The target is a Tox-SHH domain-containing protein from Paenibacillus popilliae.

Target sequence: MDFTYRRLDEKENKQGNVKGGSFKEVNASKGQNEVGHHIAQNAYNKRNGISRNDGPAVLMSKYDHSMTRTFAGKGKASMRADDALRLNGRQRMAKDVWDVRKHFGRNYNEGLRQAVRYGQQVYKKIK

Starting nanobody (VHH), numbered sequentially along the chain: QVQLVESGGGLVQAGGSLRLSCAASGFTFRMASIAWYRQAPGKEREWVAAIFTDDGTTRYADSVKGRFTISRDNAKNTVYLQMNSLKPEDTAVYYCNVETMGVDLLTDEYWGQGTQVTVSA

The two are predicted to dock like this:
Amino acid sequence: MDFTYRRLDEKENKQGNVKGGSFKEVNASKGQNEVGHHIAQNAYNKRNGISRNDGPAVLMSKYDHSMTRTFAGKGKASMRADDALRLNGRQRMAKDVWDVRKHFGRNYNEGLRQAVRYGQQVYKKIK
Amino acid sequence: QVQLVESGGGLVQAGGSLRLSCAASGFTFRMASIAWYRQAPGKEREWVAAIFTDDGTTRYADSVKGRFTISRDNAKNTVYLQMNSLKPEDTAVYYCNVETMGVDLLTDEYWGQGTQVTVSA
Repeated sequence: MDFTYRRLDEKENKQGNVKGGSFKEVNASKGQNEVGHHIAQNAYNKRNGISRNDGPAVLMSKYDHSMTRTFAGKGKASMRADDALRLNGRQRMAKDVWDVRKHFGRNYNEGLRQAVRYGQQVYKKIK
Repeated sequence: QVQLVESGGGLVQAGGSLRLSCAASGFTFRMASIAWYRQAPGKEREWVAAIFTDDGTTRYADSVKGRFTISRDNAKNTVYLQMNSLKPEDTAVYYCNVETMGVDLLTDEYWGQGTQVTVSA
């Protein structure tokens, strides 16, 4: 995977200034081929009383989202792995942040920073 | 507190080899990437290779696959870039980069000073 440039959807994306934060904000800013990617994953958030819209998320291309450790069928396996390690919300967020960085280098750093700042407040409430 | 010291650059003929070193200290080994970047005159800095400390995964830019190998000596906390079959197009300043997870879960980034690699035809 080349870390230098990713421009799958940015030609179509306007000056939507939210690249990370709540899923609600991120989803409102997405372009045609973009999605909100939850960090930590939505299944964990829901189990802890955090709605899909309130979960921390980063704006991501649909293609890159499909490569993450939590996408689709891989989500159950990563939930079980994280449960076995007894990870809390901040620790799960850290693993999911690192997953994005390992796949895509710096491409999502700004959105990840925004999502992490938001998510630290969210996960402070549930430990 | 993270310190990066690069070495091993120099002048080499096309087809030759060099081994770059990056001695790193002052970072946690829990989750970090250690990477090499390069910048040729008049060009943007470009990523070359990375190694991830949590599982040892390596990644390479297409332009160097099969010619360059990144490795790590855990005992010395040093990352190497073995560069074989060098081409004039590999001429650049090579930089070591560390990205690690900070205490606030935000990524911290550190750069070395760079080491010059010059490949003559």

All structures and binding effects described here were computed rather than measured.

## Variant 1: position 55

After phenylalanine was put in place of Asp55, the binder was predicted to hold the target more loosely than the starting design, which served as the first baseline. In CDR2, Asp55 had formed a salt bridge with target Lys102. A neutral aromatic ring cannot make that charge pair, which probably contributed, although the variant could not be placed on the target reliably enough to read its contacts. The mutation was dropped.

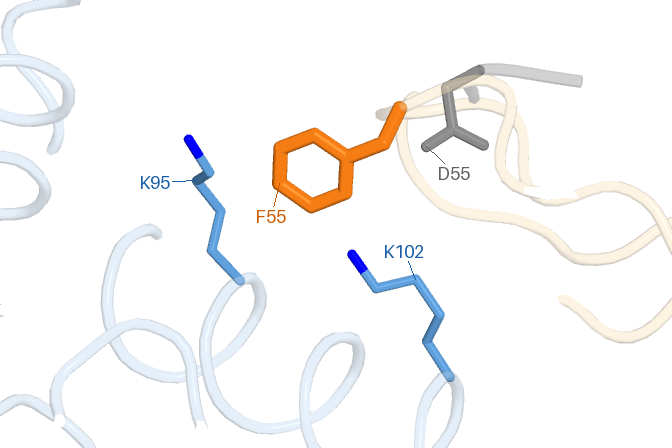
Phenylalanine (orange) in place of binder Asp55 (gray), with target Lys95 and Lys102 in blue. These views use one predicted model apiece and draw its polar contacts as dashes; some don't hold up in repeat predictions, and the text doesn't count them.

## Variant 2: positions 32 and 106

With asparagine in place of Ala32 and alanine in place of Leu106, the binder was expected to bind much as before. Position 32, in CDR1, only grazed target Trp98 with either side chain. In CDR3, Leu106 had rested against target Arg113, whereas the shorter alanine found no consistent partner. Binder Asp54 also lost its hydrogen bond to Trp98. Those contacts seemed dispensable here, but the pair offered no gain and was not kept.

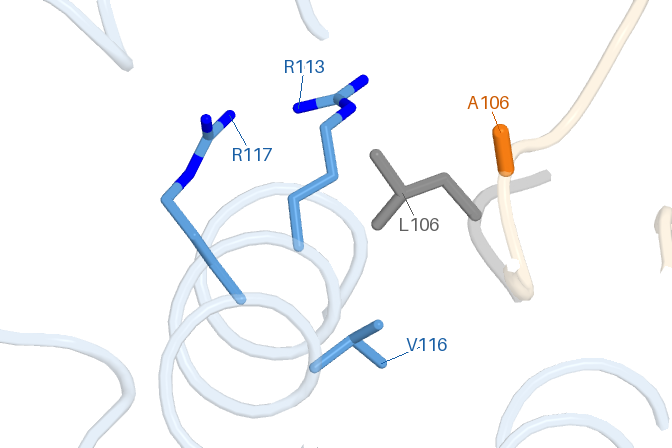
Alanine in place of binder Leu106, with target Arg113, Val116 and Arg117.

## Variant 3: positions 55 and 97

Compared with the baseline, the binder carrying glutamate in place of Asp55 and threonine in place of Asn97 showed a loss of predicted affinity. Asp55 had paired with target Lys102, while Asn97 in CDR3 had only skimmed target Arg106. No dependable model of the new complex emerged. Glutamate keeps the negative charge but adds a methylene, so reach may have mattered, though the threonine could equally have been responsible. Both were discarded.

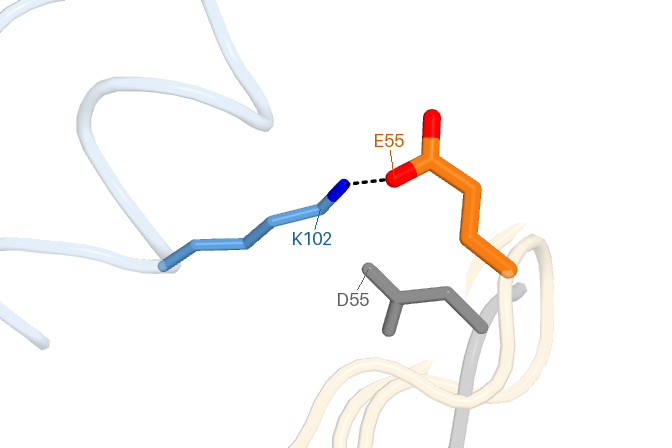
Glutamate in place of binder Asp55, with target Lys102.

## Variant 4: position 52

With aspartate in place of Phe52, computed affinity stood below that of the baseline. This CDR2 ring had lain against target Trp98 and Lys102, which offer an aromatic face and a long hydrocarbon stem. The variant's binding geometry was uncertain, but a small, strongly hydrated carboxylate would plausibly cover those surfaces poorly, even with a lysine nearby. Phe52 stayed.

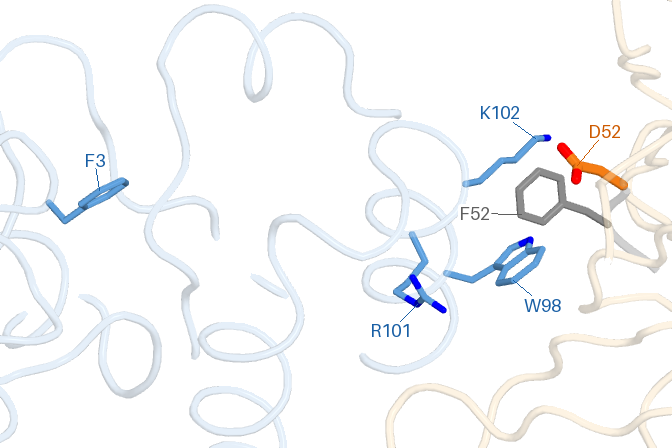
Aspartate in place of binder Phe52, with target Phe3, Trp98, Arg101 and Lys102.

## Variant 5: position 106

With valine in place of Leu106, the target was predicted to be engaged about as well as by the baseline. The binder settled a different way, and valine kept no regular contact to replace leucine's with target Arg113. Together with the earlier alanine, this suggested that the leucine side chain contributed little. The baseline was unchanged.

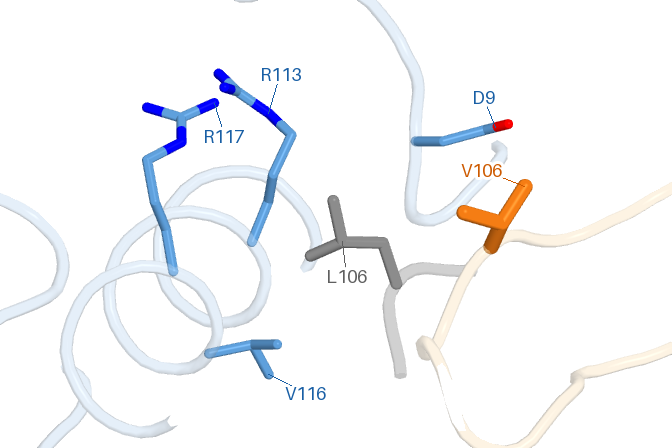
Valine in place of binder Leu106, with target Asp9, Arg113, Val116 and Arg117.

## Variant 6: positions 52 and 97

The variant with proline in place of Phe52 and histidine in place of Asn97 was predicted to be affinity-lowering, and was set aside. It lacked the ring that had met target Trp98 and Lys102, and altered a residue only marginally near target Arg106. Lost packing would fit the aspartate result at position 52, and proline also constrains the backbone. Without a trustworthy bound structure or separate variants, however, neither mutation could be singled out.

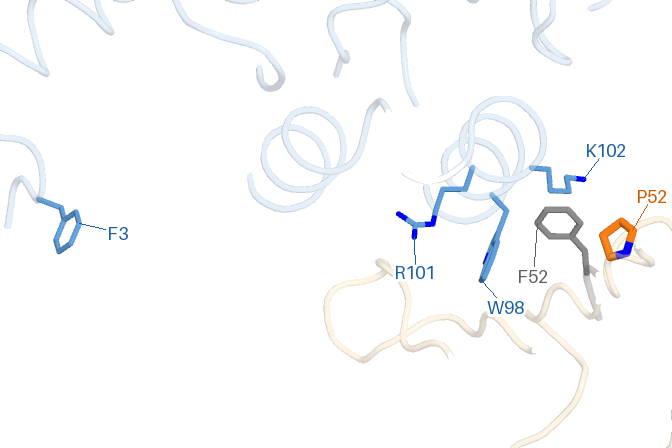
Proline in place of binder Phe52, with target Phe3, Trp98, Arg101 and Lys102.

## Variant 7: position 59

After aspartate was put in place of Arg59, the modelled binder held the target more loosely than the baseline did. This CDR2 arginine had leaned on target Phe3 and hydrogen-bonded to the backbone of target Lys102. The new arrangement could not be determined with confidence, but aspartate is much shorter and lacks arginine's hydrogen-bond donors, so it probably could do neither job. Arg59 was retained.

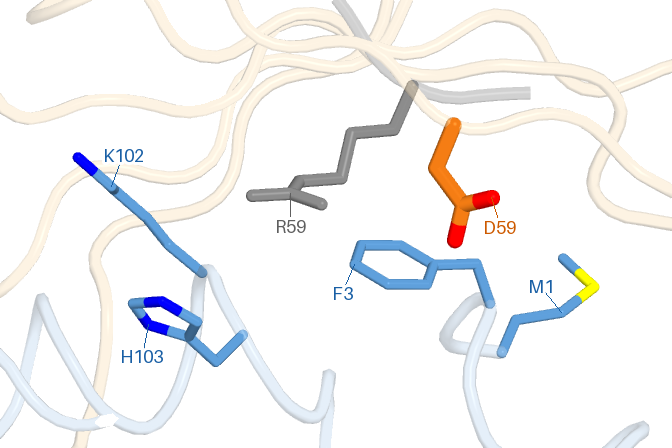
Aspartate in place of binder Arg59, with target Met1, Phe3, Lys102 and His103.

## Variant 8: position 105

With methionine in place of Leu105, the binder was expected to bind about as avidly as before. The CDR3 leucine had nestled among target Arg90, Met93, Ala94 and Val116, whereas methionine merely brushed target Gln120. The binder moved, its Leu106 left target Arg113, and its Thr107 lost both packing and a hydrogen bond with target Arg101. The contacts did not explain why these losses cost so little. Methionine was not adopted.

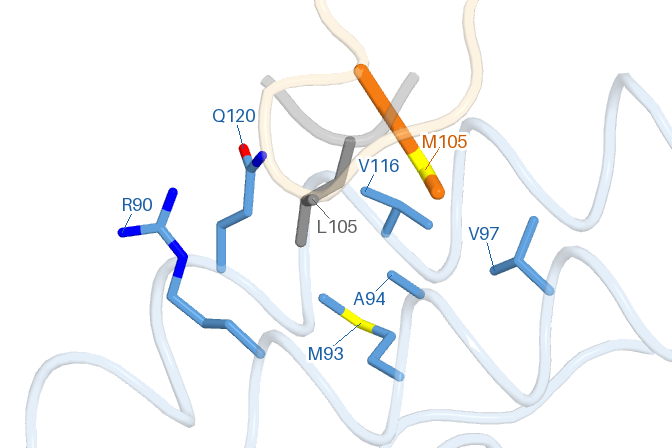
Methionine in place of binder Leu105, with target Arg90, Met93, Ala94, Val97, Val116 and Gln120.

## Variant 9: positions 31 and 107

Compared with the baseline, the binder carrying phenylalanine in place of both Met31 and Thr107 showed a gain in predicted affinity. In CDR1, Met31 had contacted target Trp98, while Phe31 also covered target Ala94 and Lys95. In CDR3, Phe107 gave up threonine's hydrogen bond to target Arg101 but still lay against that residue, adding target Val97 and Trp98. Elsewhere, binder Met101 reached Ala94, and the binder's framework Tyr37 lost its hydrogen bond to target Arg106.

Burying more of the helix around Trp98 probably outweighed the lost hydrogen bonds, although neither ring could be credited alone. Both mutations entered the new baseline.

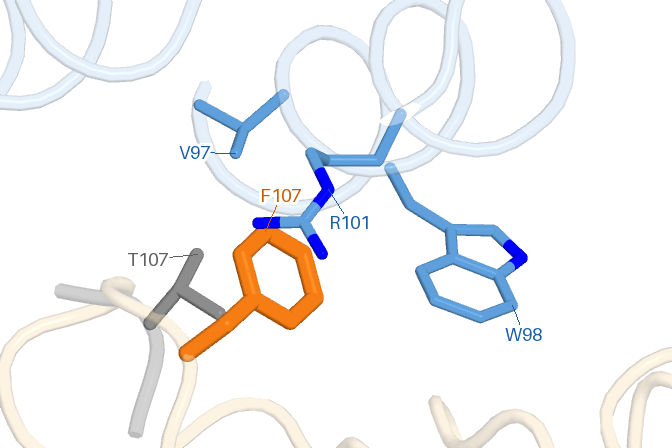
Phenylalanine in place of binder Thr107, with target Val97, Trp98 and Arg101.

## Variant 10: position 32

With serine in place of Ala32, computed affinity stood above that of the baseline. Both side chains made only glancing contact with target Trp98, so the interface offered no clear explanation. A small hydroxyl might favor a useful CDR1 conformation, but that is conjecture. Ser32 was carried forward with the two phenylalanines.

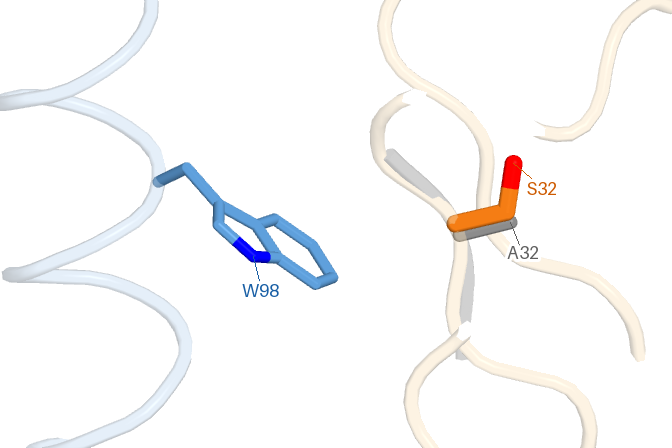
Serine in place of binder Ala32, with target Trp98.

## Variant 11: positions 31 and 59

With glutamate in place of Phe31 and leucine in place of Arg59, the target was predicted to be engaged far worse than by the baseline. Phe31's packing against target Ala94, Lys95 and Trp98 dwindled to faint contact with Ala94 and Trp98. Leu59 lay against target Lys102 but lacked arginine's hydrogen bond to its backbone. As the binder repositioned, its Ser33 met Trp98 and its Phe52 met target Arg101, while its Asp54 lost the hydrogen bond to Trp98.

Either the missing ring or the missing arginine could have driven the decline, and neither mutation was kept.

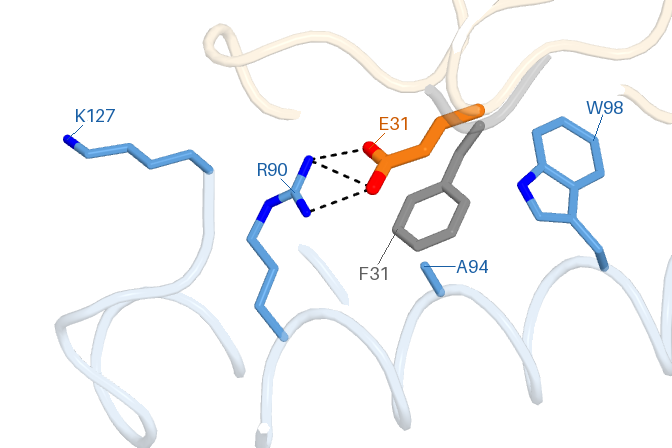
Glutamate in place of binder Phe31, with the old binder overlaid on the new pose and target Arg90, Ala94, Trp98 and Lys127 shown.

## Variant 12: position 33

The variant with arginine in place of Ser33 was predicted to be affinity-enhancing. This CDR1 position remained at the fringe of target Trp98, and no new salt bridge or hydrogen bond appeared. The binder did sit differently, so the larger side chain may have acted indirectly, but its contacts did not account for the gain. Arg33 joined the baseline.

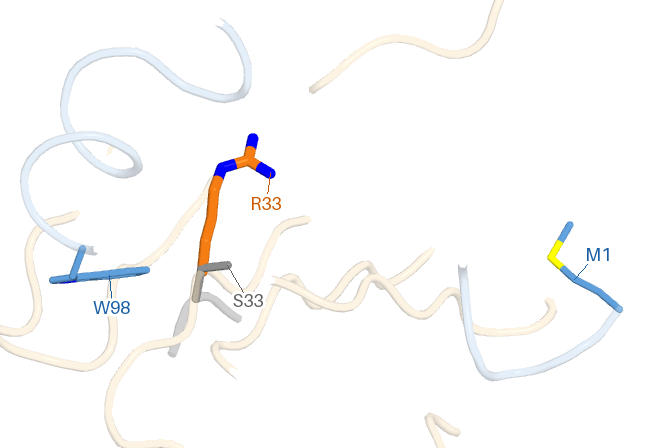
Arginine in place of binder Ser33, with target Met1 and Trp98.

## Variant 13: position 99

After proline was put in place of Glu99, the binder was predicted to hold the target far more loosely than the baseline did. This CDR3 glutamate had formed salt bridges with target Arg101 and Arg106. No convincing bound arrangement was found for the variant. Removing an acid shared by two arginines was a likely cause, and proline may also have distorted the loop. Glu99 remained.

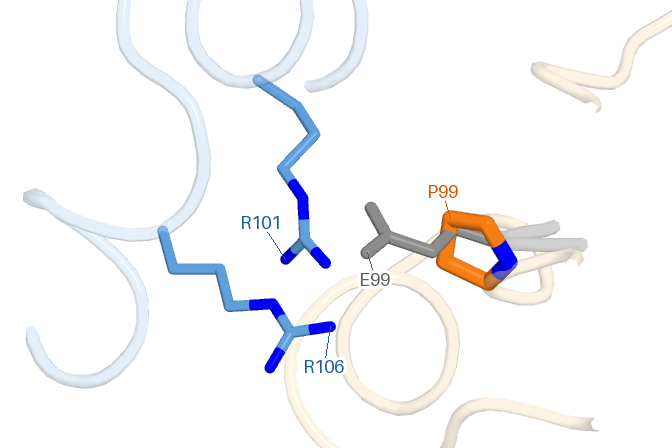
Proline in place of binder Glu99, overlaid on the earlier design's pose, with target Arg101 and Arg106.

## Variant 14: positions 31 and 99

With tyrosine in place of Phe31 and leucine in place of Glu99, the binder was expected to bind far less avidly. Tyr31 preserved the ring's contacts with target Ala94, Lys95 and Trp98. Leu99 met target Phe3 but could not replace the salt bridges to target Arg101 and Arg106, and binder Leu106 lost contact with target Val116. Given the proline result, the missing charge was the likelier cause, though tyrosine was never tested alone. Both mutations were dropped.

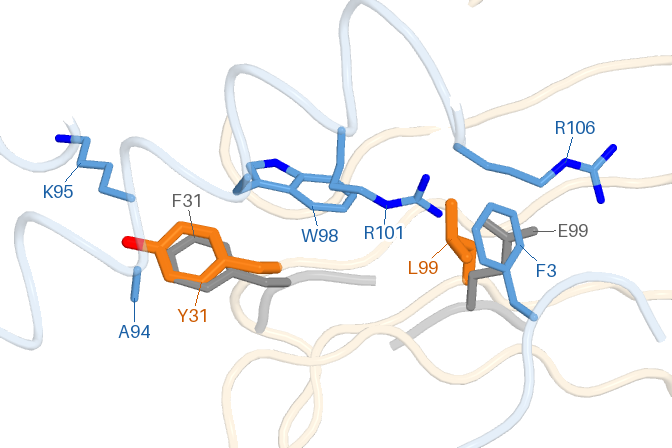
Tyrosine in place of binder Phe31 and leucine in place of binder Glu99, with target Phe3, Ala94, Lys95, Trp98, Arg101 and Arg106.

## Variant 15: position 107

Compared with the baseline, the binder carrying tyrosine in place of Phe107 showed a loss of predicted affinity. Phenylalanine had fitted against target Val97, Trp98 and Arg101. In the rearranged complex, tyrosine only skirted target Arg101, Arg106 and Asn109. A hydroxyl needs room and, if buried, a hydrogen-bond partner, and this patch may not have provided them. Phe107 stayed.

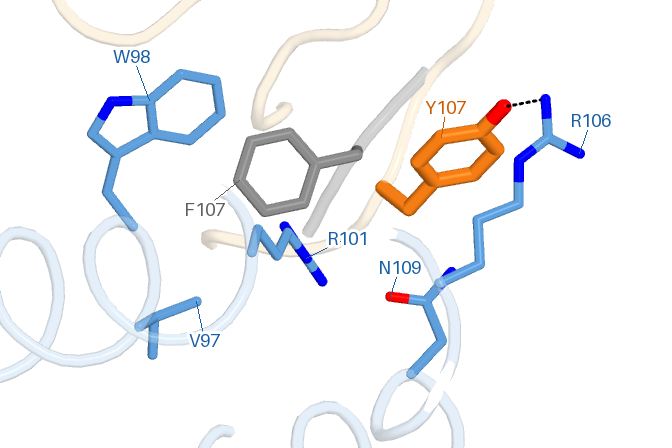
Tyrosine in place of binder Phe107, with target Val97, Trp98, Arg101, Arg106 and Asn109.

## Variant 16: position 104

With glutamate in place of Asp104, computed affinity stood far below that of the baseline. Asp104, in CDR3, had made a backbone hydrogen bond with target Gln120, whereas glutamate hardly reached Gln120 or target Val116. The binder shifted, separating its Phe31 from target Ala94 and its Phe107 from target Trp98. Since the charge was unchanged, the shorter aspartate may have supported a loop shape on which other contacts depended. It was retained.

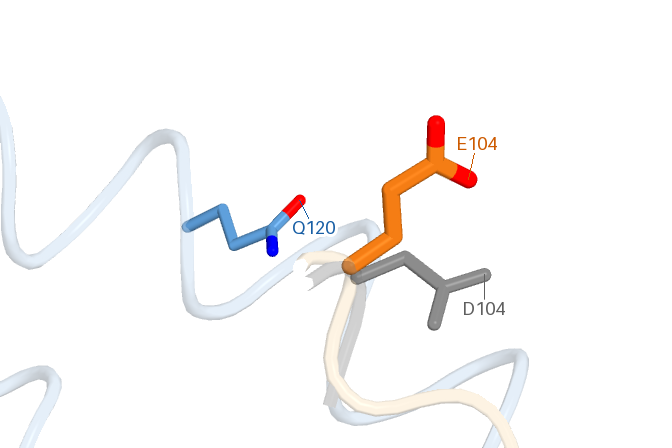
Glutamate in place of binder Asp104, with target Gln120.

## Variant 17: positions 55 and 109

With glutamate in place of Asp55 and arginine in place of Glu109, the target was predicted to be engaged far worse than by the baseline. Glu55 kept the salt bridge to target Lys102 and added contact with target Lys95. In CDR3, Glu109 had rested on target Tyr5 and paired with target Arg106, whereas Arg109 put a second positive charge beside that arginine.

The binder also moved. Its Phe31 gained contact with target Gln91 and a backbone hydrogen bond with target Trp98, and its Arg33 settled against Trp98. Meanwhile, binder Asp54 lost its packing and hydrogen bond with Trp98, and binder Leu105 left target Ala94. Repulsion was a plausible cause, but Glu55 had appeared in an earlier losing pair and could have contributed. Neither was kept.

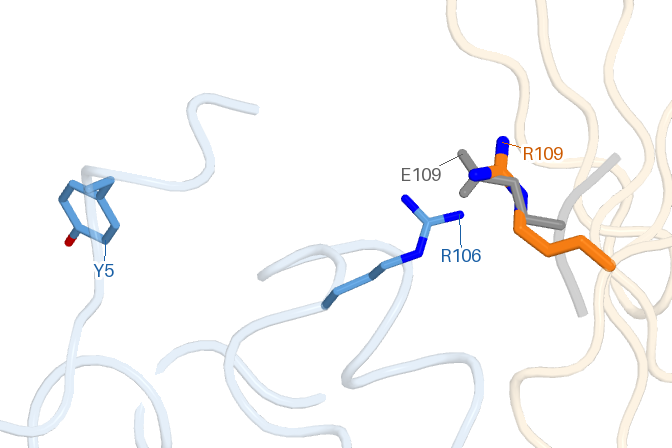
Arginine in place of binder Glu109, with target Tyr5 and Arg106.

## What the predictions favored

The best design overall was variant 12: QVQLVESGGGLVQAGGSLRLSCAASGFTFRFSRIAWYRQAPGKEREWVAAIFTDDGTTRYADSVKGRFTISRDNAKNTVYLQMNSLKPEDTAVYYCNVETMGVDLLFDEYWGQGTQVTVSA

It carried phenylalanine in place of Met31 and Thr107, serine in place of Ala32, and arginine in place of Ser33. Its predicted binding was far better than the starting design's, with moderate confidence in the modelled interface.

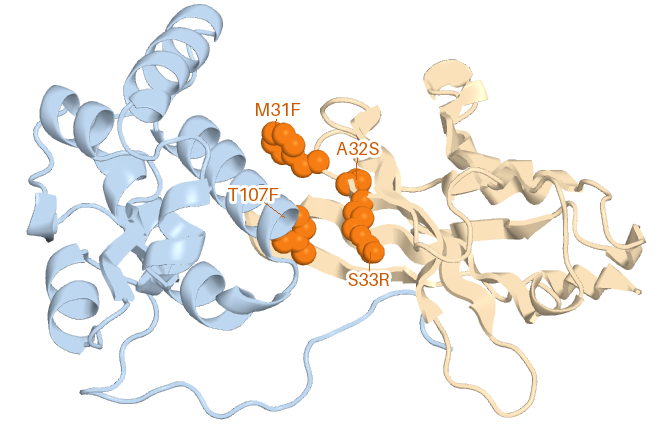
The whole final complex, with the target pale blue, the binder pale orange, and side chains that differ from the start as orange spheres.

The predictions favored nonpolar cover for the target helix around Trp98, supplied by binder Phe31, Phe52, Met101 and Phe107. They also favored acids facing the nearby positive charges: binder Asp54 and Asp55 at target Lys102, binder Glu99 at target Arg101 and Arg106, and binder Glu109 at Arg106. Binder Arg59 and Asp104 added hydrogen bonds involving backbone atoms and were best left alone. Ser32 and Arg33 in the binder helped for reasons the contacts did not reveal, while its positions 105 and 106 tolerated the nonpolar alternatives tried on the starting design.

The models argued against removing the acid at binder position 55 or 99, putting aspartate at 52 or 59 and, less certainly, using glutamate at 31 or arginine at 109. Even close chemical relatives were not always interchangeable: the predictions preferred phenylalanine to tyrosine at 107, and strongly preferred aspartate to glutamate at 104.